# Side-chain recognition of a Gossypium australe proteasome subunit-like protein by a minibinder

The target was the 26S proteasome non-ATPase regulatory subunit 1-like protein A-like from Gossypium australe, or possibly one domain of it.

Target sequence: MCSVSTKRYNFLLVEYHNFSCTKRERYMGKKKEFLELKQGNMTVSEYEREFVRLSKYAREWVLTEVEMCKRFEKGLNEDIKLLIEILKIREFSVLAGRAHKARN

Starting minibinder: SDEEEFERLMKKLKKQMKEIDELVEEFREKVNILESGKAKSKEEAVELVKEIDELEAEIRKRMKEFNETEEELDEVHDRMLQ

Predicted structure:
């Protein structure tokens, strides 16, 4: 009862700990990826796709469409960013559309 | 829409984790009573063992269900990327 039961019950708790840590890291890791996302070498289309993908994992921590727009703009390459920030667009679909056109 | 389904599944995963956490706390509590010798009778100790075994089975089942919900989430997300 004592020694054998302790080892058995500890096995479940270790399994749960690993499960819980892995899952929390996965979903917190996706939030971090979102907050750090930059266009970099991606096309505007690739950047928008990745931005939308990661934003879905971070939805509980990205509270408003205004914040989404500001973050999308902040991650654009400087040449496109300059053209877009002047417009003060706060509807994401409109912002993404203008960024696509601005790429040349 | 796939966006609505993705959000529903994220909320479901959060709820599933909370419920697993609660079952694990109940499991820990009952194990502590048993292993500290605080069961009031042999009959209570036998019942605690049964309850602990049932909790262990339920926790494993819920962890599997969480993983299945994750697979569903990944499928929805893959569709959204197309």
């Amino acid at each position: 009862m004592c020694s054998v039961s302790t080892k058995r019950y500890n096995f479940l708790l270790v399994e749960y700990h690993n499960f819980s840590c892995t899952k929390r890291e996965r979903y917190m890791g996706k939030k971090k990826e979102f907050l750090e996302l930059k266009q970099g070498n991606m096309t505007v289309s690739e950047y928008e796709r990745e931005f939308v993908r990661l934003s879905k994992y971070a939805r509980e921590w990205v509270l408003t469409e205004v914040e989404m727009c500001k973050r999308f703009e902040k991650g654009l390459n400087e040449d496109i960013k300059l053209l877009i920030e002047i417009l003060k667009i706060r509807e994401f679909s409109v912002l993404a559309g203008r960024a696509h056109k601005a790429r040349n | 829409s796939d966006e609505e389904e993705f959000e529903r599944l994220m909320k479901k995963l959060k709820k599933q984790m909370k419920e697993i956490d609660e079952l694990v706390e109940e499991f820990r509590e009952k194990v502590n009573i048993l292993e500290s010798g605080k069961a009031k009778s042999k009959e209570e100790a036998v019942e605690l063992v049964k309850e602990i075994d049932e909790l262990e089975a339920e926790i494993r089942k819920r962890m599997k269900e969480f993983n299945e919900t994750e697979e569903e989430l990944d499928e929805v997300h893959d569709r959204m990327l197309q």

All structures and outcomes described here were predicted by computation, and none was measured in a laboratory.

## 1. Phe6Leu, Glu35Gln and His77Glu

The binder bearing these mutations was predicted to engage the target more tightly than the starting design, and became the working design. Glu77 retained the histidine's contacts with target Arg53 and Tyr57 while adding salt bridges to Lys30 and Arg53. Leu6 still lay against target Lys56 and Tyr57 and also reached Arg53, and Gln35 kept a hydrogen bond to target Thr6. Charge complementarity plausibly helped, although no mutation could be credited individually.

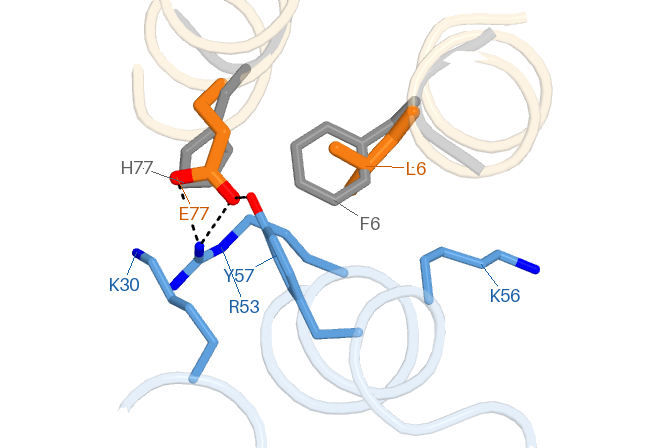
His77Glu and Phe6Leu near target Lys30, Arg53, Lys56 and Tyr57, with old side chains gray, new ones orange and target residues blue. The close-ups each come from a single predicted structure, whose polar contacts are dashed; a bond that most other predictions lack is treated as absent in the text.

## 2. Glu3Gln, Phe27Leu and Glu77Ala

The predicted binding outlook for this variant was strongly negative. Phe27 had spanned target Tyr9, Leu12 and Leu13, whereas the smaller leucine reached only Tyr9. Ala77 gave up the salt bridges and scarcely met target Tyr57, while Gln3 remained against target Val52. Both the hydrophobic and the ionic losses may have contributed.

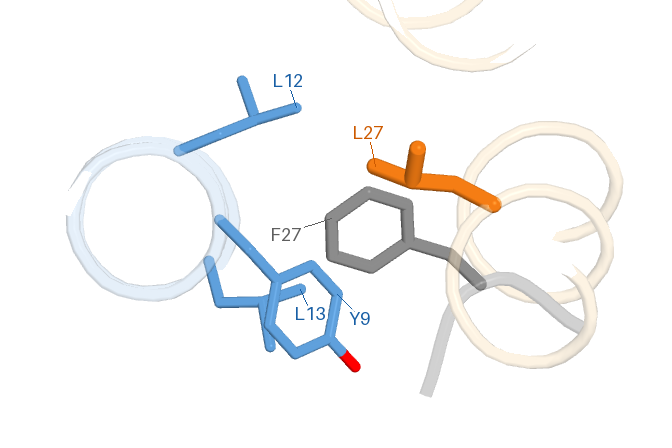
Phe27Leu beside target Tyr9, Leu12 and Leu13.

## 3. Met10Ile, Glu26Lys and Ile52Ala

These mutations were expected to strengthen the complex, and were carried forward. Ile10 exchanged the methionine's contact with target Tyr27 for one with Lys56, keeping Tyr57. Position 26 had no persistent partner before or after. Ala52 still touched target Tyr9, which gained hydrogen bonds to binder Asp53 and the backbone of Val49, perhaps because alanine left more room. Binder Gln35 moved its hydrogen bond from target Thr6 to Asn10.

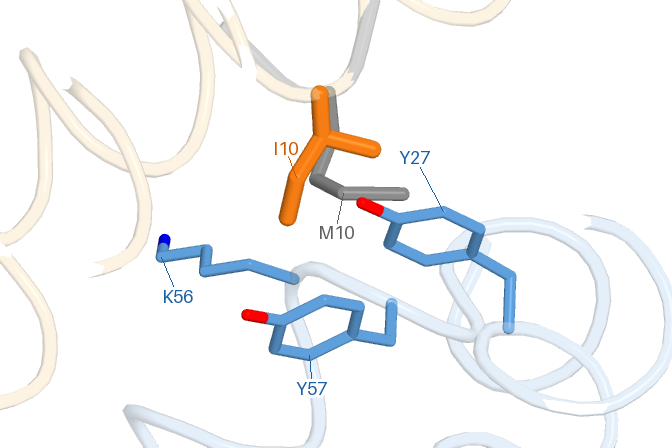
Met10Ile with target Tyr27, Lys56 and Tyr57.

## 4. Glu77Asp

In the prediction, this variant bound about as strongly as the working design, which was retained. Aspartate lost the packing and hydrogen bond with target Tyr57 but formed salt bridges to target Lys30 and Arg53. Negative charge therefore appeared to matter more here than side-chain length.

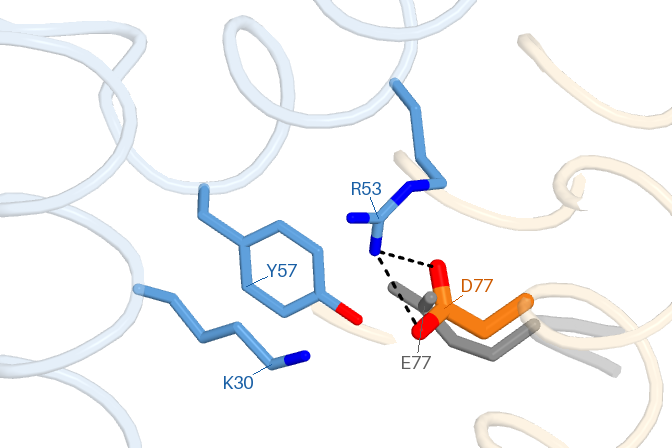
Glu77Asp among target Lys30, Arg53 and Tyr57.

## 5. Leu6His, Ile20Leu and Asp53Ala

With these mutations, the binder was predicted to hold the target less tightly than the working design did. His6 hydrogen-bonded to target Lys56 but left Tyr57, and Leu20 kept target Tyr16 but lost Phe19. Ala53 could offer neither the aspartate's salt bridge to target Arg8 nor its hydrogen bond to Tyr9. Each mutation thus cost a contact with an aromatic residue, and their shares could not be separated.

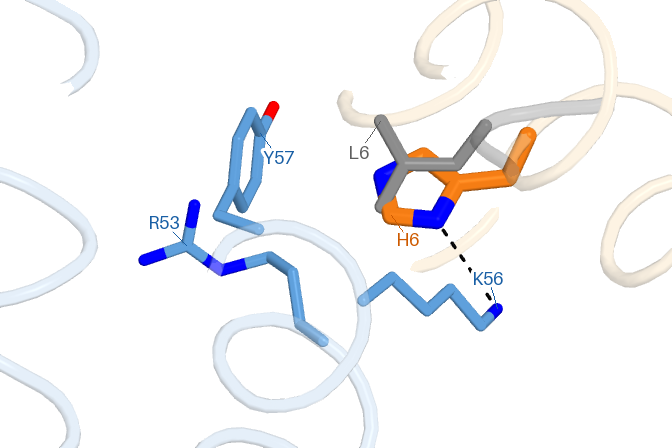
Leu6His beside target Arg53, Lys56 and Tyr57.

## 6. Glu56Ala, Glu77Lys and Leu81Ser

The computed outlook for binding was negative. Ala56 lost the salt bridge to target Arg8 and most of the contact with Leu12. Lys77 brought positive charge to a basic patch, losing target Arg53 and only grazing Tyr57, and Ser81 abandoned the leucine's packing against that same arginine. The loss of partners around target Arg53 was a plausible cause.

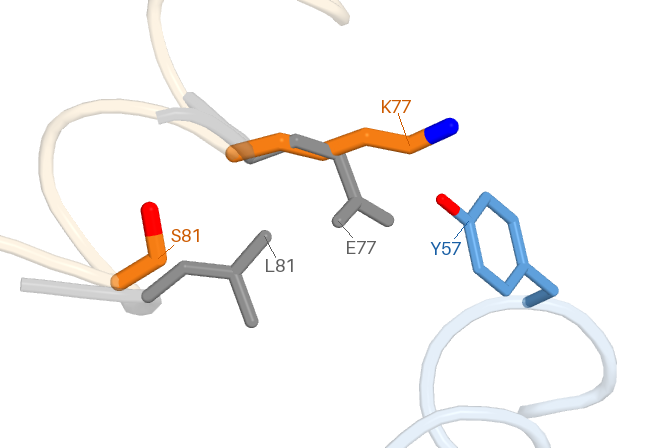
Glu77Lys and Leu81Ser, shown with target Tyr57.

## 7. Leu6Glu, Met17Tyr and Glu70Asp

This combination was expected to weaken the complex greatly. Glu6 replaced leucine's packing across target Arg53, Lys56 and Tyr57 with a salt bridge to Lys56. Tyr17 kept target Phe19 but turned from Lys23 to Ser20, forming a hydrogen bond. Asp70 preserved the salt bridges to target Lys23 and Arg26 but fell short of Tyr27. The new polar bonds apparently did not repay the lost packing.

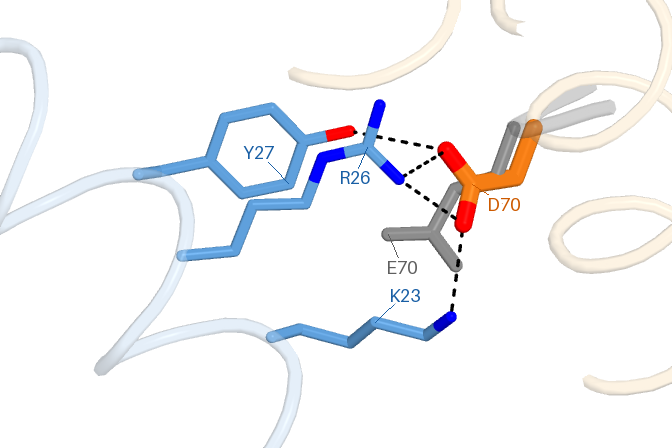
Glu70Asp with target Lys23, Arg26 and Tyr27.

## 8. Asp74Phe

Modelled binding was about as strong as that of the working design, and the mutation was not adopted. Phenylalanine packed against target Arg26 where aspartate had formed a salt bridge. Arginine can accommodate either a carboxylate or an aromatic ring, which may explain the even exchange.

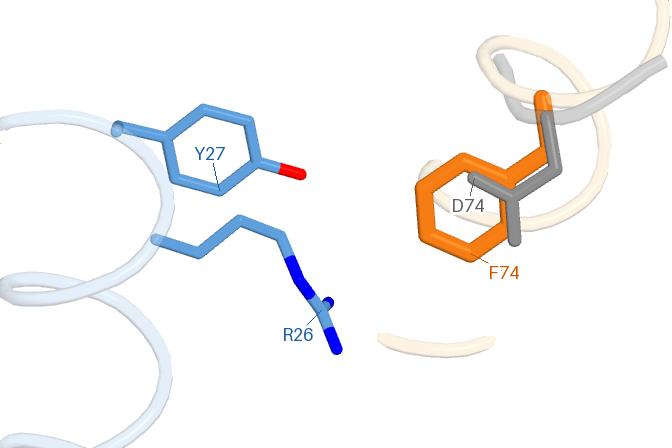
Asp74Phe near target Arg26 and Tyr27.

## 9. Ile10Glu

The binder bearing Ile10Glu was predicted to engage the target about as tightly as the working design, which stayed in place. Glutamate kept target Tyr57, lost Lys56 and formed a salt bridge with Arg59. Binder Glu7 meanwhile lost its own bridge to that arginine, so the interaction seemed to have been transferred rather than added.

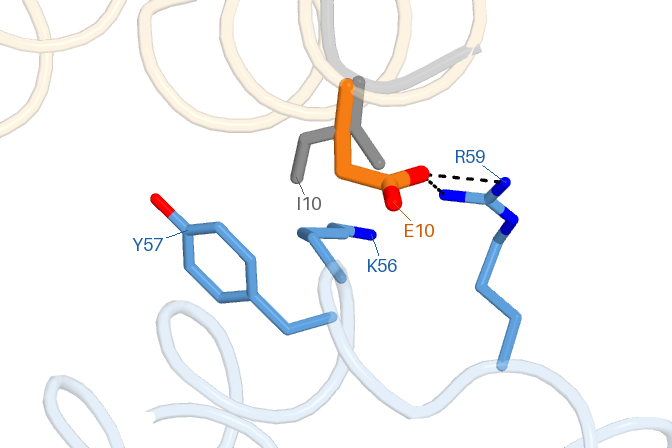
Ile10Glu beside target Lys56, Tyr57 and Arg59.

## 10. Glu3Met, Phe27Gln and Arg60Phe

For this variant the predicted binding outlook was very poor. The complex could not be modelled reliably, so only the former contacts could be interpreted. Glu3 had been peripheral, Phe27 had covered target Tyr9, Leu12 and Leu13, and Arg60 had lain against target Leu12 while pairing with Glu15. A polar amide on that hydrophobic patch and the removal of the salt bridge were both possible causes.

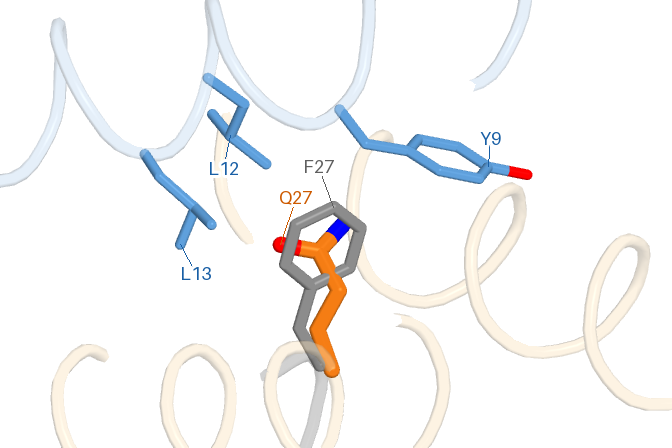
Phe27Gln laid onto the working design's pose, with target Tyr9, Leu12 and Leu13.

## 11. Leu6Trp, Leu13Pro and Leu73Val

A weaker complex was expected from these mutations. Trp6 met the same target residues as leucine: Arg53, Lys56 and Tyr57. Binder Leu13 and Leu73 had both rested on target Tyr27, and neither replacement maintained that packing. Proline also lacks the backbone amide hydrogen that a helix uses, so it may have disturbed the first helix.

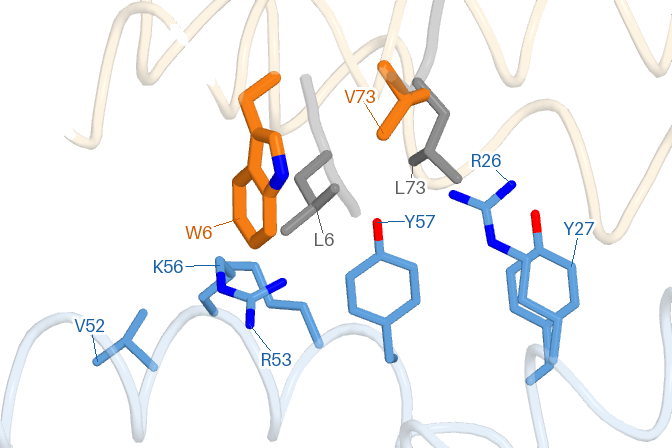
Leu6Trp and Leu73Val with target Arg26, Tyr27, Val52, Arg53, Lys56 and Tyr57.

## 12. Val49Ala, Ile59Leu and Glu70Asp

This variant was computed to bind about as strongly as the working design and was not carried forward. Ala49 kept the backbone hydrogen bond to target Tyr9, and Leu59 stayed on target Leu12. Asp70 again held target Lys23 and Arg26 while losing Tyr27. Its tolerance here suggested that the large decline in variant 7 owed more to Leu6Glu or Met17Tyr.

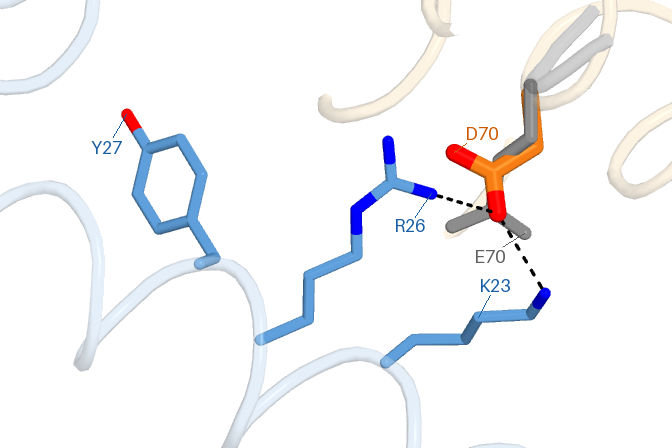
Glu70Asp near target Lys23, Arg26 and Tyr27.

## 13. Glu56Ala

With Glu56Ala alone, the binder was predicted to hold the target about as tightly as before, and the working design stood. Alanine lost the salt bridge to target Arg8 and only brushed Leu12. Those contacts seemed dispensable, pointing to Glu77Lys or Leu81Ser as the likelier liability in variant 6.

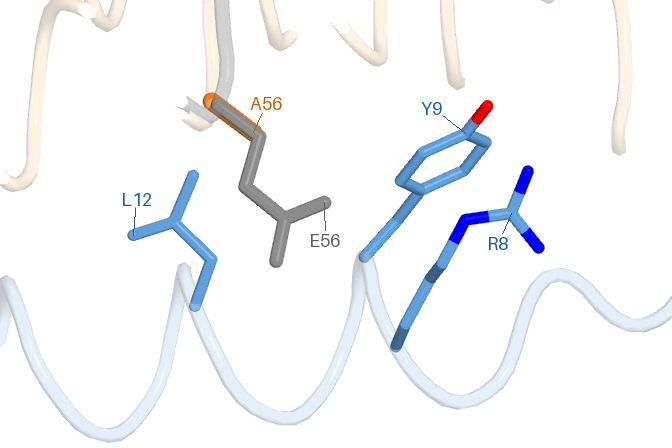
Glu56Ala beside target Arg8, Tyr9 and Leu12.

## 14. Ile10Met, Val49Leu and Phe66Asp

The modelled outlook for binding was unfavorable. Met10 added a contact with target Tyr27, and Leu49 added packing with target Cys2, Val4 and Tyr9. Asp66 formed a salt bridge to target Lys23 but placed a carboxylate against Phe19, where phenylalanine had packed on both. Binder Met17 also lost target Lys23. Introducing charge into this hydrophobic cluster may have outweighed the added contacts.

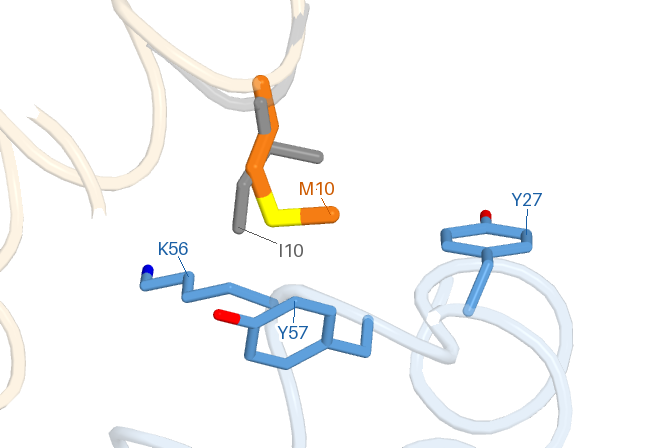
Ile10Met with target Tyr27, Lys56 and Tyr57.

## 15. Arg28Asn

This mutation was expected to strengthen the complex, and the variant became the working design. Arginine had packed against target Leu13, whereas asparagine hardly reached it, so the contacts did not explain the gain. Removing a positive charge facing a basic target was one possible reason.

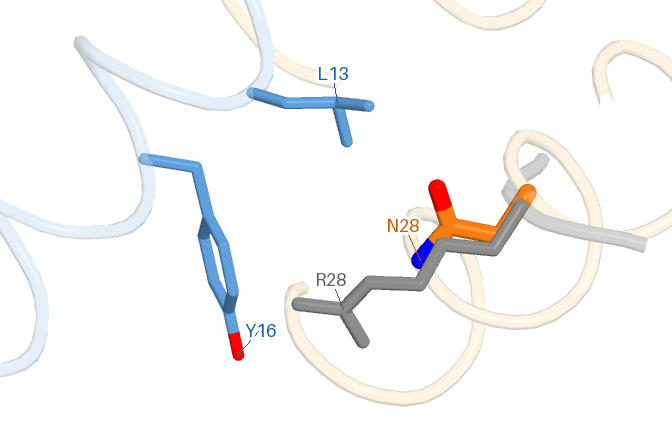
Arg28Asn near target Leu13 and Tyr16.

## 16. Leu6Met, Ile10Arg and Leu34Met

Predicted binding was far weaker than that of the working design. Met6 lost target Tyr57, while Met34 made fuller contact with target Tyr9. Arg10 kept the packing on target Lys56 and Tyr57 and hydrogen-bonded to the Lys56 backbone, but its charge lay close to target Arg59. Binder Glu7 also lost its bridge to target Lys56. Repulsion was a plausible contributor, since glutamate had been tolerated at position 10.

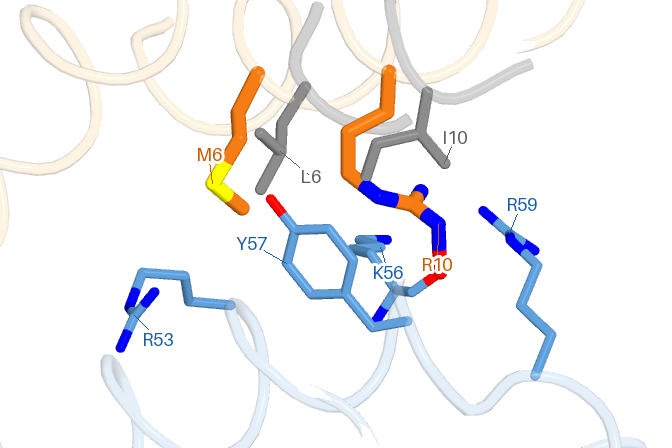
Ile10Arg and Leu6Met among target Arg53, Lys56, Tyr57 and Arg59.

## 17. Phe27Trp, Ala52Met and Asn67Trp

The binder bearing these larger side chains was predicted to engage the target less tightly. Trp27 and Met52 kept their predecessors' partners around target Tyr9, but binder Val49 lost its backbone hydrogen bond to that tyrosine, and Gln35 lost target Thr6 and Asn10. Trp67 traded a hydrogen bond to target Lys23 for packing on Phe19. The extra bulk may have crowded the site around Tyr9.

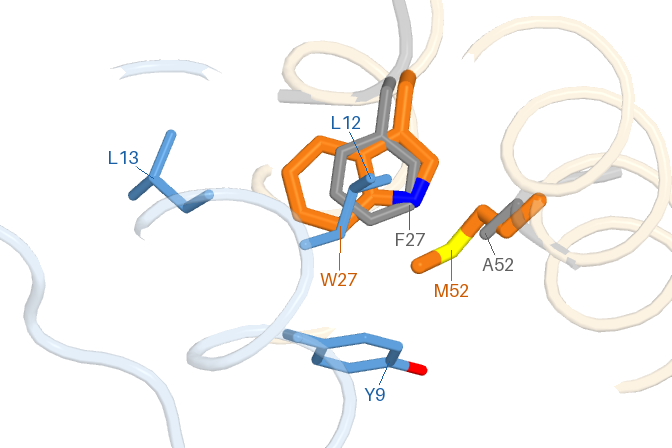
Phe27Trp and Ala52Met beside target Tyr9, Leu12 and Leu13.

## 18. Glu77Ile

The predicted binding outlook for this single mutation was strongly negative. Isoleucine packed against target Lys56 and Tyr57 but forfeited the salt bridge to Arg53 and the hydrogen bond to Tyr57. Binder Leu6 lost both of those partners as well, and new salt bridges from Glu3 evidently did not compensate. Together with the tolerated aspartate, this pointed to a preference for a carboxylate at position 77.

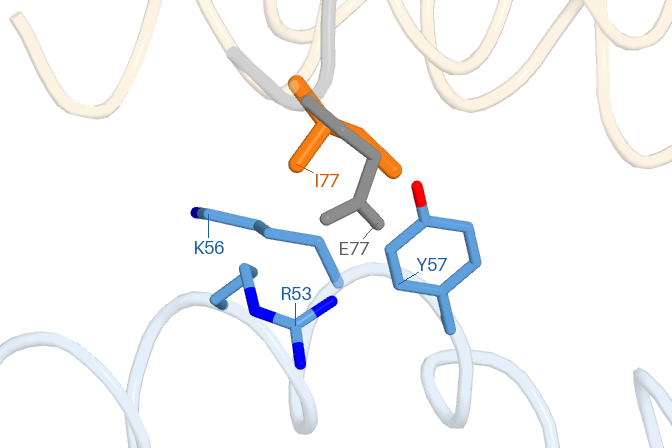
Glu77Ile with target Arg53, Lys56 and Tyr57.

## What the predictions favor

The best design was variant 15, carrying Phe6Leu, Met10Ile, Glu26Lys, Arg28Asn, Glu35Gln, Ile52Ala and His77Glu. It was predicted to bind far better than the starting design, with a confidently modelled interface.

Final minibinder: SDEEELERLIKKLKKQMKEIDELVEKFNEKVNILQSGKAKSKEEAVELVKEADELEAEIRKRMKEFNETEEELDEVEDRMLQ

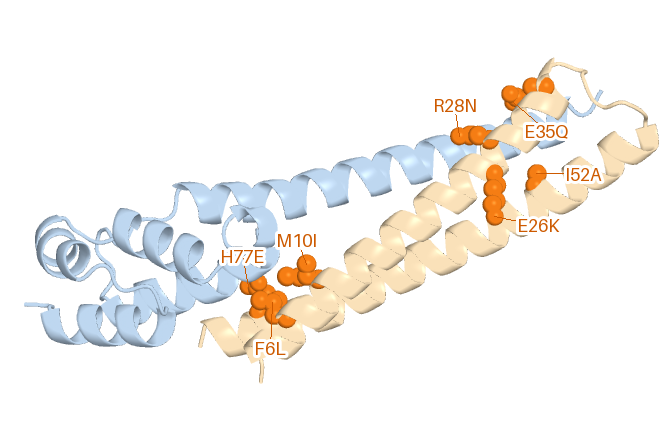
The final complex, with the target pale blue, the binder pale orange and side chains that differ from the start as orange spheres.

The predictions favored a hydrophobic face flanked by acidic residues. Binder Phe27 covered target Tyr9, Leu12 and Leu13, while binder Met17, Ile20, Met63 and Phe66 gathered around target Phe19. Binder Leu6 and Ile10 lay against target Lys56 and Tyr57, and a small residue at position 52 accompanied hydrogen bonding to target Tyr9. These preferences were inferred largely from retained contacts and combined mutations.

Single mutations gave firmer evidence. The predictions favored glutamate or aspartate at binder position 77, facing target Arg53, and asparagine over arginine at 28, while positions 10, 56 and 74 allowed some latitude. Either acid appeared to serve at 70, facing target Lys23 and Arg26.

The clearest change to avoid was a hydrophobic replacement for the acid at binder position 77. Combined mutations also argued against positive charge at 10 or 77, smaller or polar residues at 27, acids at 6 or 66, proline at 13, and added bulk at 27 and 52.